# Mutating a nanobody against a MoaD/ThiS family protein

The target is a bacterial MoaD/ThiS family protein.

Target sequence: MTALNTSNQPTINLNLYATLSTYRPRNPSHYPIQSGMTLGELVEQLLIPSSTAVTVFVNGKTVAMDSQLRGNEEVKIFPLMGGG

Starting nanobody, numbered sequentially along its chain: QVQLAESGGGLVQPGGSLRLSCSASGGSFPPAVMGWYRQAPGKQRELVASISRRSGSNTNYADSVKGRFTISRDNVEKRVYLEMNNLKPEDTAVYYCNALAREDRYWGQGTQVTVSS

Predicted structure:
């Protein structure tokens, strides 16, 4: 059953930085998503608490949390650290 | 670890309605994305609809079902529903519940929907 969907299973290259590294999944370089999934949904899927502010880059550009993923994106997530 | 169980399939006449239900068990939290795929004979499994755990903000529908199908979810009970209206013979397929959890994608066994007179 699972083997039948190899070509239809979108993934992303996921990188979590700084304190977010504690949320890193088992296979981040081919992390499963649903086509049309938003960045907000991705953050939720990773179990990053809603109280944790983050900045997300997709293919090198900052994106809004309602932006959608299609598969094969490079996604980098950083904690939003105030006062640096 | 997540187990999915579908119900609500059956035989219906063109123009009729059905409501599919799927329950998720075995996980600690509601899955991030739940949804429905379908597979007609001789065709690849295709997305029908999906919905995020954050209620109401992100639904996704195949173009062929927009305006006729409605997905919803109950995060407390870990259920997802597909209300199918104005059914057409082209909607005949096995419908599979799907959940996308932290690292894994889970599938149910499927429920048959047949639209025929």
């Amino acid at each position: 059953m699972t083997a039948l969907n190899t070509s239809n299973q979108p993934t992303i290259n996921l990188n979590l930085y700084a304190t977010l590294s504690t949320y890193r999944p088992r296979n981040p370089s081919h992390y499963p998503i649903q086509s049309g999934m938003t960045l907000g949904e991705l953050v939720e899927q990773l179990l990053i608490p809603s109280s944790t502010a983050v900045t997300v880059f997709v293919n090198g550009k900052t994106v809004a949390m309602d932006s959608q993923l299609r598969g094969n994106e490079e996604v980098k997530i950083f904690p939003l650290m105030g006062g640096g | 670890q997540v187990q999915l169980a579908e119900s609500g399939g059956g035989l219906v006449q063109p123009g009729g309605s059905l409501r599919l239900s799927c329950s998720a068990s075995g996980g600690s939290f509601p899955p991030a994305v739940m949804g429905w795929y379908r597979q007609a004979p001789g065709k690849q499994r295709e997305l029908v609809a999906s919905i995020s755990r954050r209620s109401g903000s992100n639904t996704n529908y195949a173009d062929s079902v927009k305006g006729r199908f409605t997905i919803s979810r109950d995060n407390v009970e870990k259920r997802v529903y597909l209300e199918m209206n104005n059914l057409k013979p082209e909607d005949t397929a096995v419908y599979y519940c799907n959940a996308l959890a932290r690292e894994d994608r889970y599938w149910g066994q499927g429920t048959q929907v047949t639209v025929s007179s």

Every structure here is a computed model of the complex, and every outcome is a prediction drawn from such models, not a measurement.

## R102P+E103R

Mutating two CDR3 neighbors, R102P+E103R, lowers predicted affinity relative to the starting nanobody, our parent. Proline restricts the loop's backbone, while arginine reverses the charge at position 103. Neither design has a reliable placement on the target, so contacts cannot explain the difference.

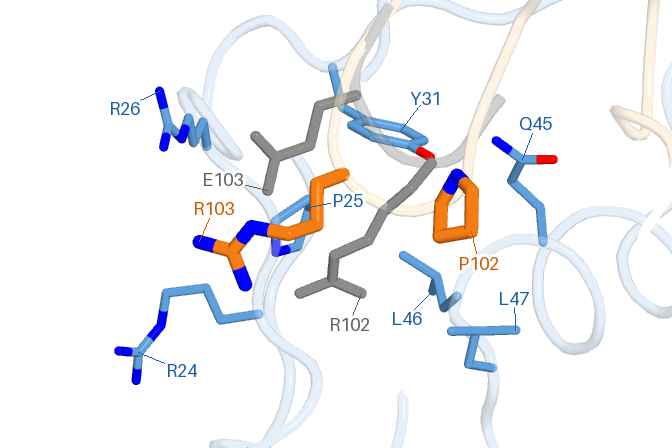
R102P+E103R near target R26, Y31 and L47, with old side chains in gray, new ones in orange and target residues in blue. The close-ups each come from a single predicted structure, whose polar contacts are dashed; the description keeps to bonds found in a majority of the models.

## R54F+E103R

R54F+E103R is also expected to reduce affinity. It trades a positive charge in CDR2 for an aromatic ring and repeats the CDR3 charge reversal. Where this variant would sit is uncertain.

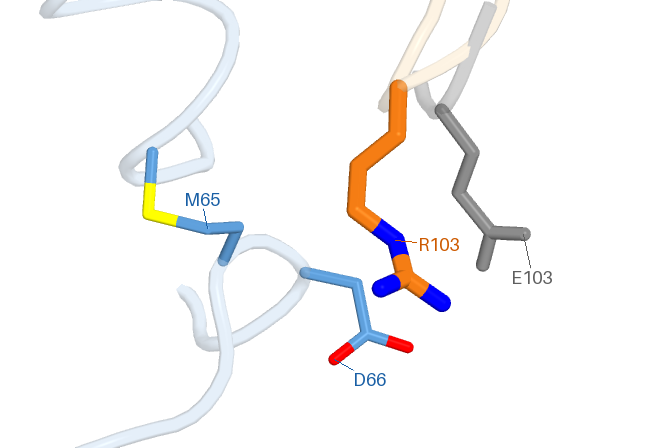
E103R near target M65 and D66, with the parent overlaid on the variant's pose.

## R54K+L100Y

With R54K+L100Y, predicted affinity decreases. Lysine preserves the CDR2 charge, and tyrosine puts a larger, more polar side chain in CDR3. Without a dependable complex, the loss cannot be traced to either.

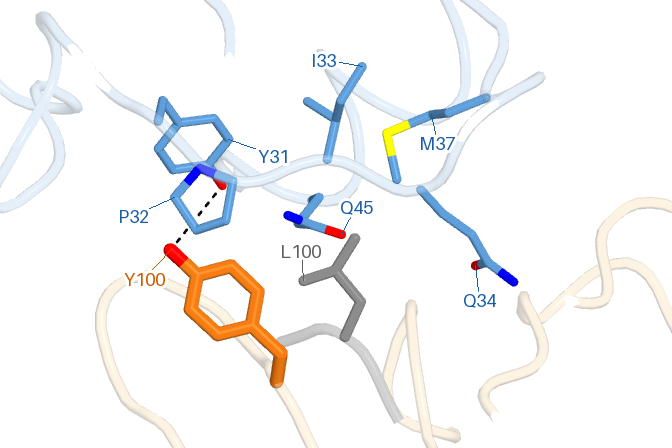
L100Y beside target P32, I33, Q34 and Q45.

## R102F

The single mutation R102F is expected to reduce affinity. Phenylalanine offers CDR3 a flat, nonpolar surface in place of a charge, but no convincing binding site emerges for it.

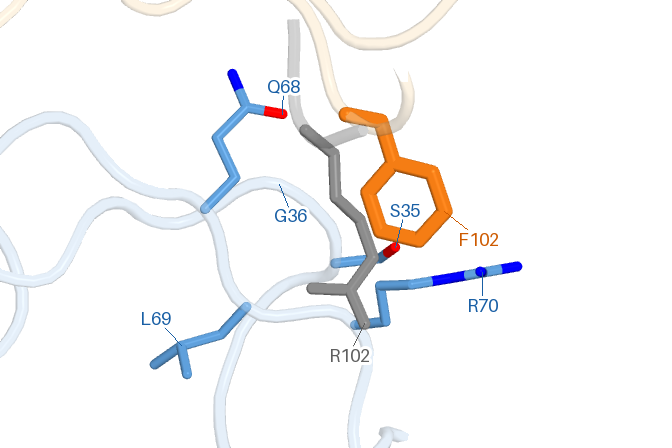
R102F near target S35, Q68 and R70, with the parent superimposed on the variant's pose.

## R54F

On its own, R54F lowers predicted affinity. An aromatic ring at this CDR2 position is not enough to give the starting nanobody a well-defined orientation.

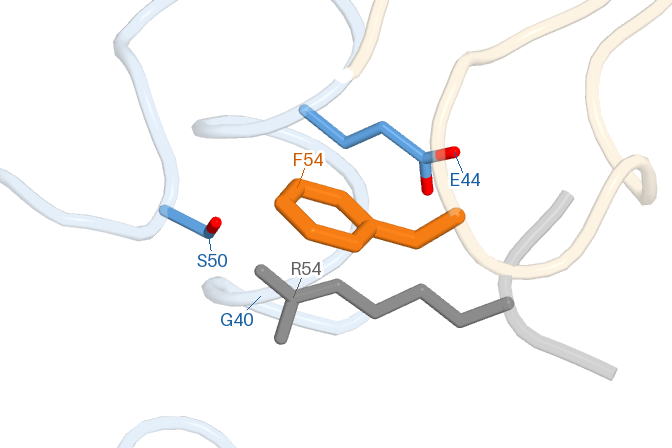
R54F with target G40, E44 and S50.

## S52K+R53N

Predicted affinity falls with S52K+R53N. The pair effectively moves a positive charge one step along CDR2 and leaves a neutral amide behind. The modeled contacts are too uncertain to show why that hurts.

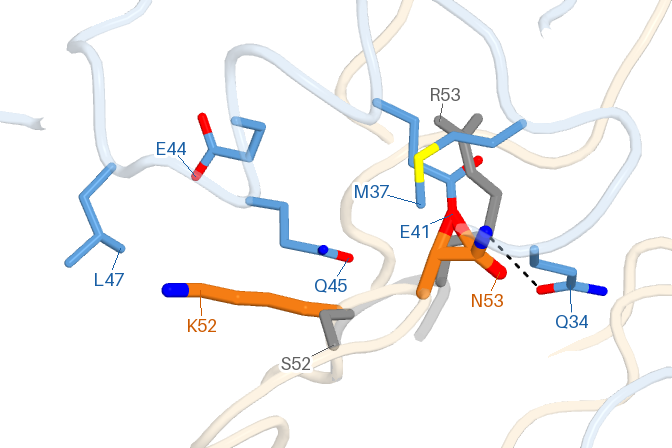
S52K+R53N near target Q34, E41, E44 and Q45, with the parent overlaid on the variant's pose.

## E103R

E103R alone is expected to reduce affinity. It creates a run of arginines at binder positions 102, 103 and 105, which might concentrate too much positive charge, though there is no trustworthy interface to check that against.

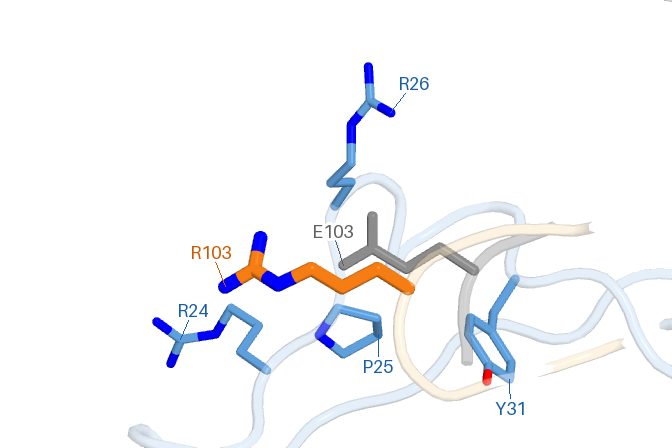
E103R alongside target R24, P25, R26 and Y31.

## R102P

R102P by itself decreases predicted affinity. Constraining CDR3 here leaves the binding mode unresolved, and the starting sequence remains the parent.

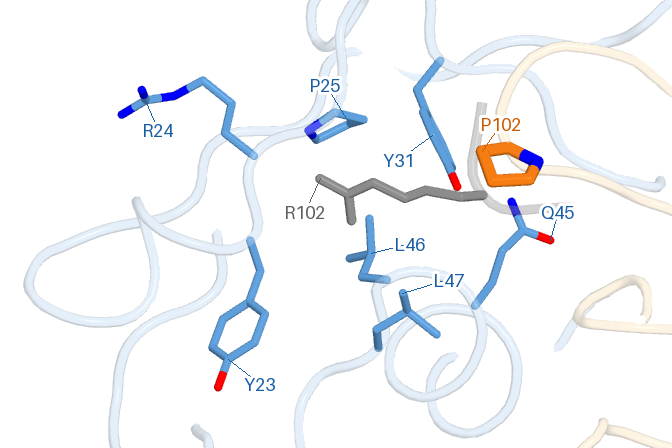
R102P among target Y23, Y31, L46 and L47.

## E103R+R105Q

E103R+R105Q brings a large increase in predicted affinity and becomes the new parent. The nanobody now adopts a well-defined position. Its R103 makes a backbone-to-backbone hydrogen bond with target R26, and its Q105 hydrogen bonds to target Q9.

Since E103R alone is unfavorable, R105Q makes the difference in this background, although whether it would suffice alone is untested. Glutamine is shorter than arginine and can both donate and accept hydrogen bonds, which plausibly suits the amide of target Q9. It also removes one of the loop's clustered positive charges.

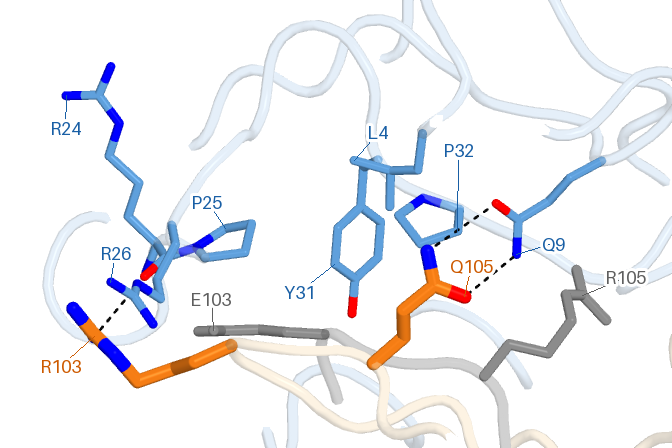
E103R+R105Q with target Q9, P25, R26 and P32.

## F29Y+R54F

Adding F29Y+R54F is expected to enhance affinity, and both mutations carry forward. In CDR1, Y29 rests against target L47, as phenylalanine does in the parent. In CDR2, R54 only grazes target E44, whereas F54 packs against both E41 and E44.

Losing an arginine beside two glutamates sounds costly, but this one is hardly engaged, and a ring can lie along the glutamates' methylene groups. That packing may explain the gain, though the two mutations are not separated here. R54F is unfavorable in the starting sequence, so any benefit probably requires an already positioned nanobody. Binder R102 also gains a hydrogen bond to the backbone of target Y23.

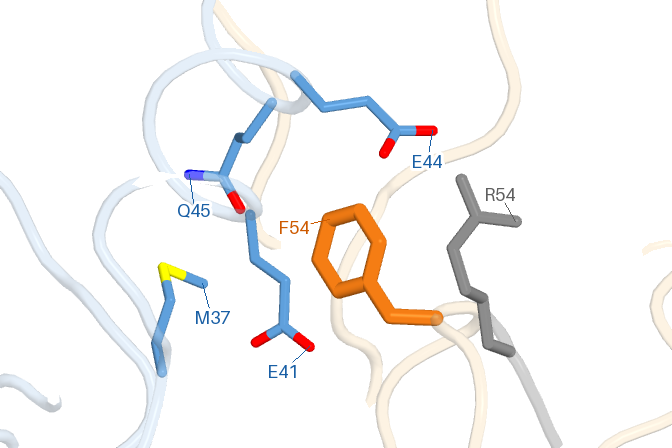
R54F beside target M37, E41, E44 and Q45.

## L100V+Q105H

Predicted affinity drops sharply with L100V+Q105H. In the parent, L100 lies against target P32 and I33, while Q105 contacts P32 and hydrogen bonds to target Q9. The variant loses its clear placement. Valine may be too short to fill leucine's space, and histidine's rigid ring may miss glutamine's bonding geometry. Either or both could be responsible.

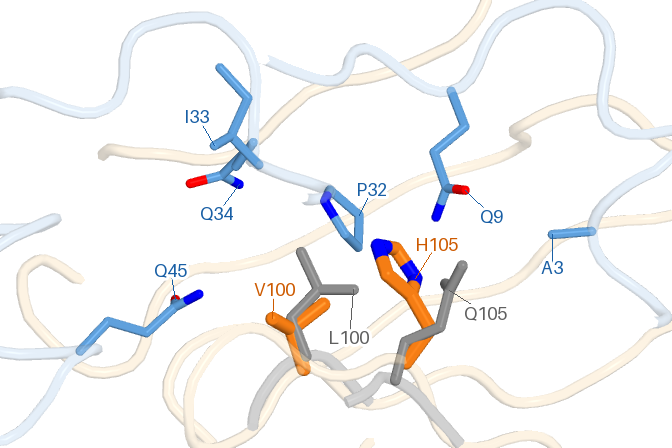
L100V+Q105H near target Q9, P32 and I33, with the variant overlaid on the parent's pose.

## T59V+D104R

T59V+D104R is expected to reduce affinity greatly. The parent's T59 only brushes target Q34, but its D104 packs against target R26 and forms a salt bridge with it. Arginine at 104 would turn that attraction into repulsion, making it the likelier reason the variant has no reliable binding mode. A contribution from T59V cannot be excluded.

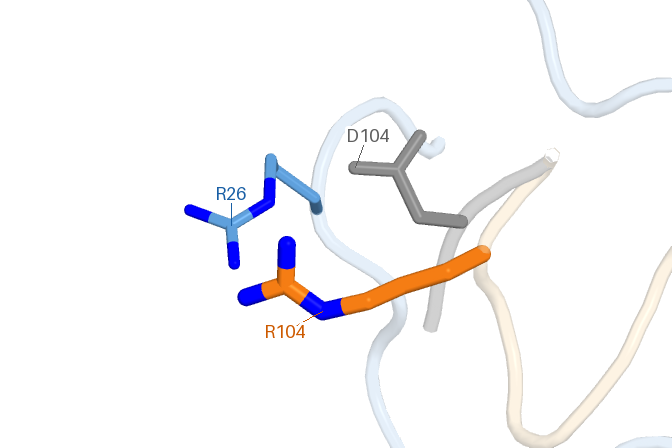
D104R and target R26, with the variant superimposed on the parent's pose.

## S55D+N98Y

S55D+N98Y causes a large decrease in predicted affinity. Binder S55 has a marginal contact with target E41, while D55 keeps no consistent contact, perhaps because the two acids repel. Binder position 98 just reaches target Q9 as either asparagine or tyrosine. The bulky ring might disturb its neighbors, but these small contact changes do not explain so large a loss.

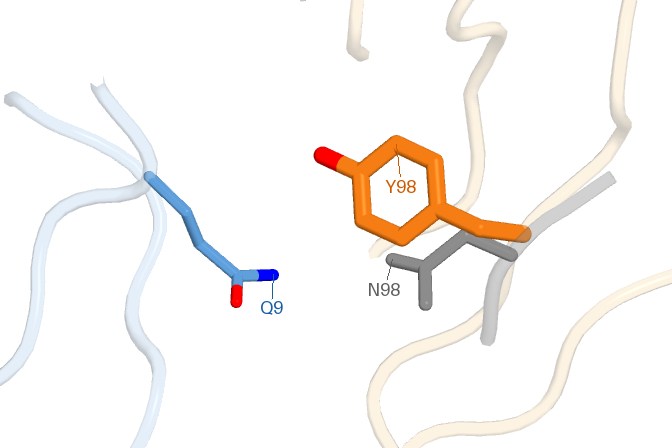
N98Y next to target Q9.

## V33N+T59H

With V33N+T59H, predicted affinity falls steeply. Both parent residues face target Q34: V33 in CDR1 packs against it, and T59 in CDR2 touches it lightly. The variant's position becomes uncertain. Polar asparagine may be a poor substitute for valine's compact nonpolar surface, and histidine could crowd the same site.

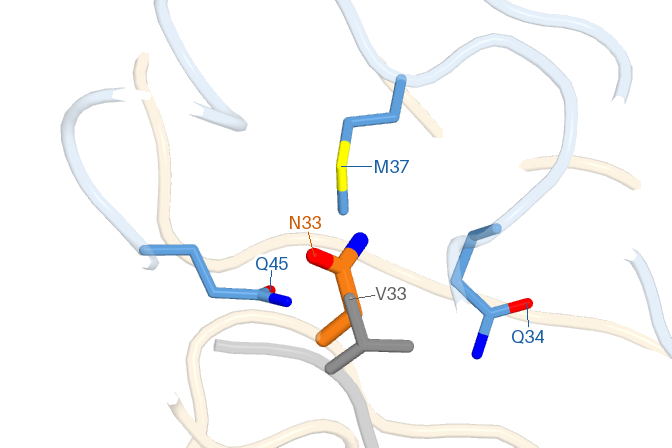
V33N with target Q34, M37 and Q45.

## S50K+N98S

S50K+N98S is expected to reduce affinity substantially. In the parent, S50 hydrogen bonds to target Q34, and N98 makes only glancing contact with target Q9. The variant cannot be placed with confidence. A long, charged lysine probably cannot reproduce serine's short-range bond, though shrinking residue 98 may matter too.

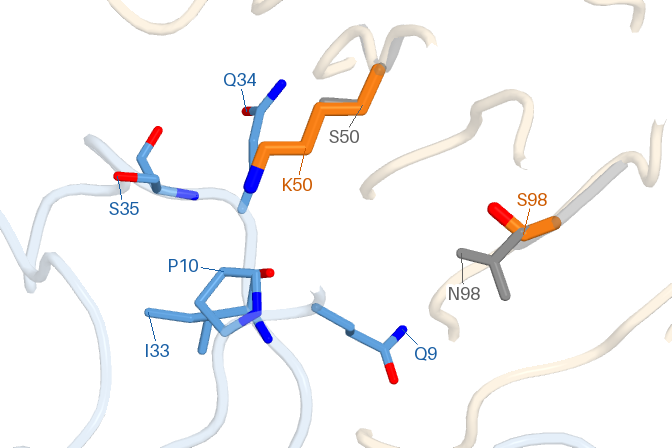
S50K+N98S near target Q9, Q34 and S35, with the variant overlaid on the parent's pose.

## A32N

A32N leaves predicted affinity essentially unchanged and is not kept. The CDR1 alanine packs against target Q45, whereas asparagine only skims it. The hydrogen bond from binder R102 to the backbone of target Y23 also disappears. The neutral result suggests that neither interaction is decisive.

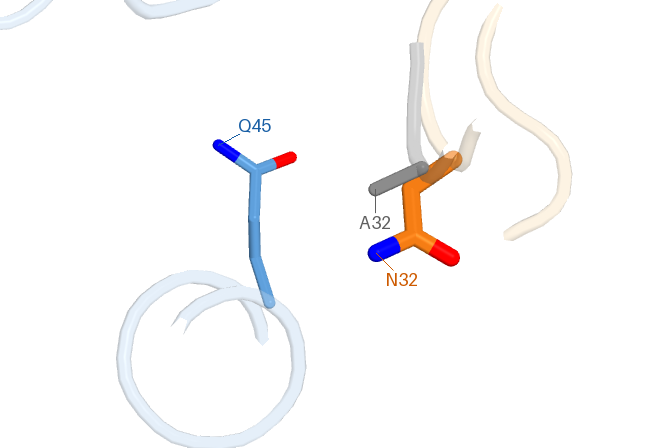
A32N beside target Q45.

## R102P on the current parent

This time R102P increases predicted affinity, and it is kept. The parent's R102 hydrogen bonds to the backbone of target Y23, packs against target L46 and L47, and bonds through its own backbone to target Y31. Proline retains the Y31 bond and the L47 contact while giving up the others. Next door, binder R103 gains packing against target P25.

Proline may hold CDR3 in a shape that fits this surface, outweighing the lost contacts. The same mutation lowers predicted affinity in the starting nanobody, so that constraint appears useful only once the other mutations have established the interface.

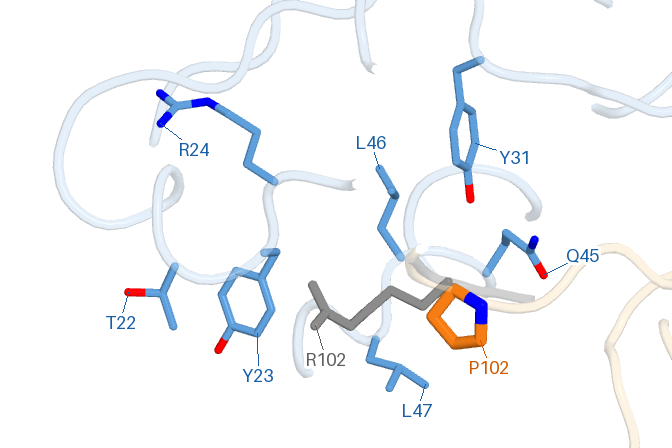
R102P surrounded by target Y23, Y31, L46 and L47.

## What this target wants from a binder

The best design overall carries F29Y+R54F+R102P+E103R+R105Q. Its predicted affinity is far above that of the starting nanobody, and its interface is modeled with confidence.

Final sequence: QVQLAESGGGLVQPGGSLRLSCSASGGSYPPAVMGWYRQAPGKQRELVASISRFSGSNTNYADSVKGRFTISRDNVEKRVYLEMNNLKPEDTAVYYCNALAPRDQYWGQGTQVTVSS

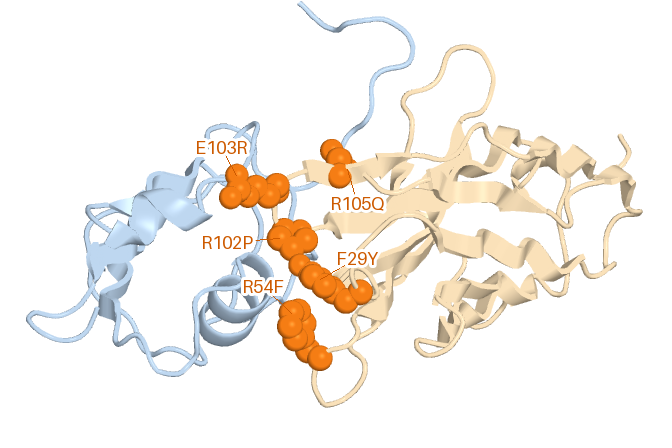
The final complex, with the target in pale blue, the binder in pale orange and side chains that differ from the start as orange spheres.

The predictions favor an interface built around CDR3. They prefer leucine at 100 against target P32 and I33, an acid at 104 opposite target R26, and a neutral amide at 105 for target Q9. In that setting, proline suits position 102 beside target L47, and arginine at 103 lies against target P25. Loop shape probably matters as well, since the backbone of binder residues 100 to 103 hydrogen bonds to target Q45, Y31 and R26.

In the other loops, the favored design places compact side chains around target Q34: nonpolar V33 and hydrogen-bonding S50. Aromatic rings supply packing, with binder Y29 on target L47 and binder F54 on the helix bearing target E41, E44 and Q45. Binder R53 provides a salt bridge to that E44. The framework adds hydrogen bonds that no variant tests, from binder Y37 to target Q9, binder R45 to the backbone of target T6 and N8, and binder N60 to the backbone of target S35.

The predictions disfavor variants that put a positive charge at 104, enlarge or polarize the residues facing target Q34, shorten L100 while replacing Q105, or combine an acid at 55 with a bulky ring at 98. Each warning comes from paired mutations, so individual blame remains an inference. The predictions also favor revisiting rejected mutations once a binding mode is established, because the same substitution can fare differently in a new parent.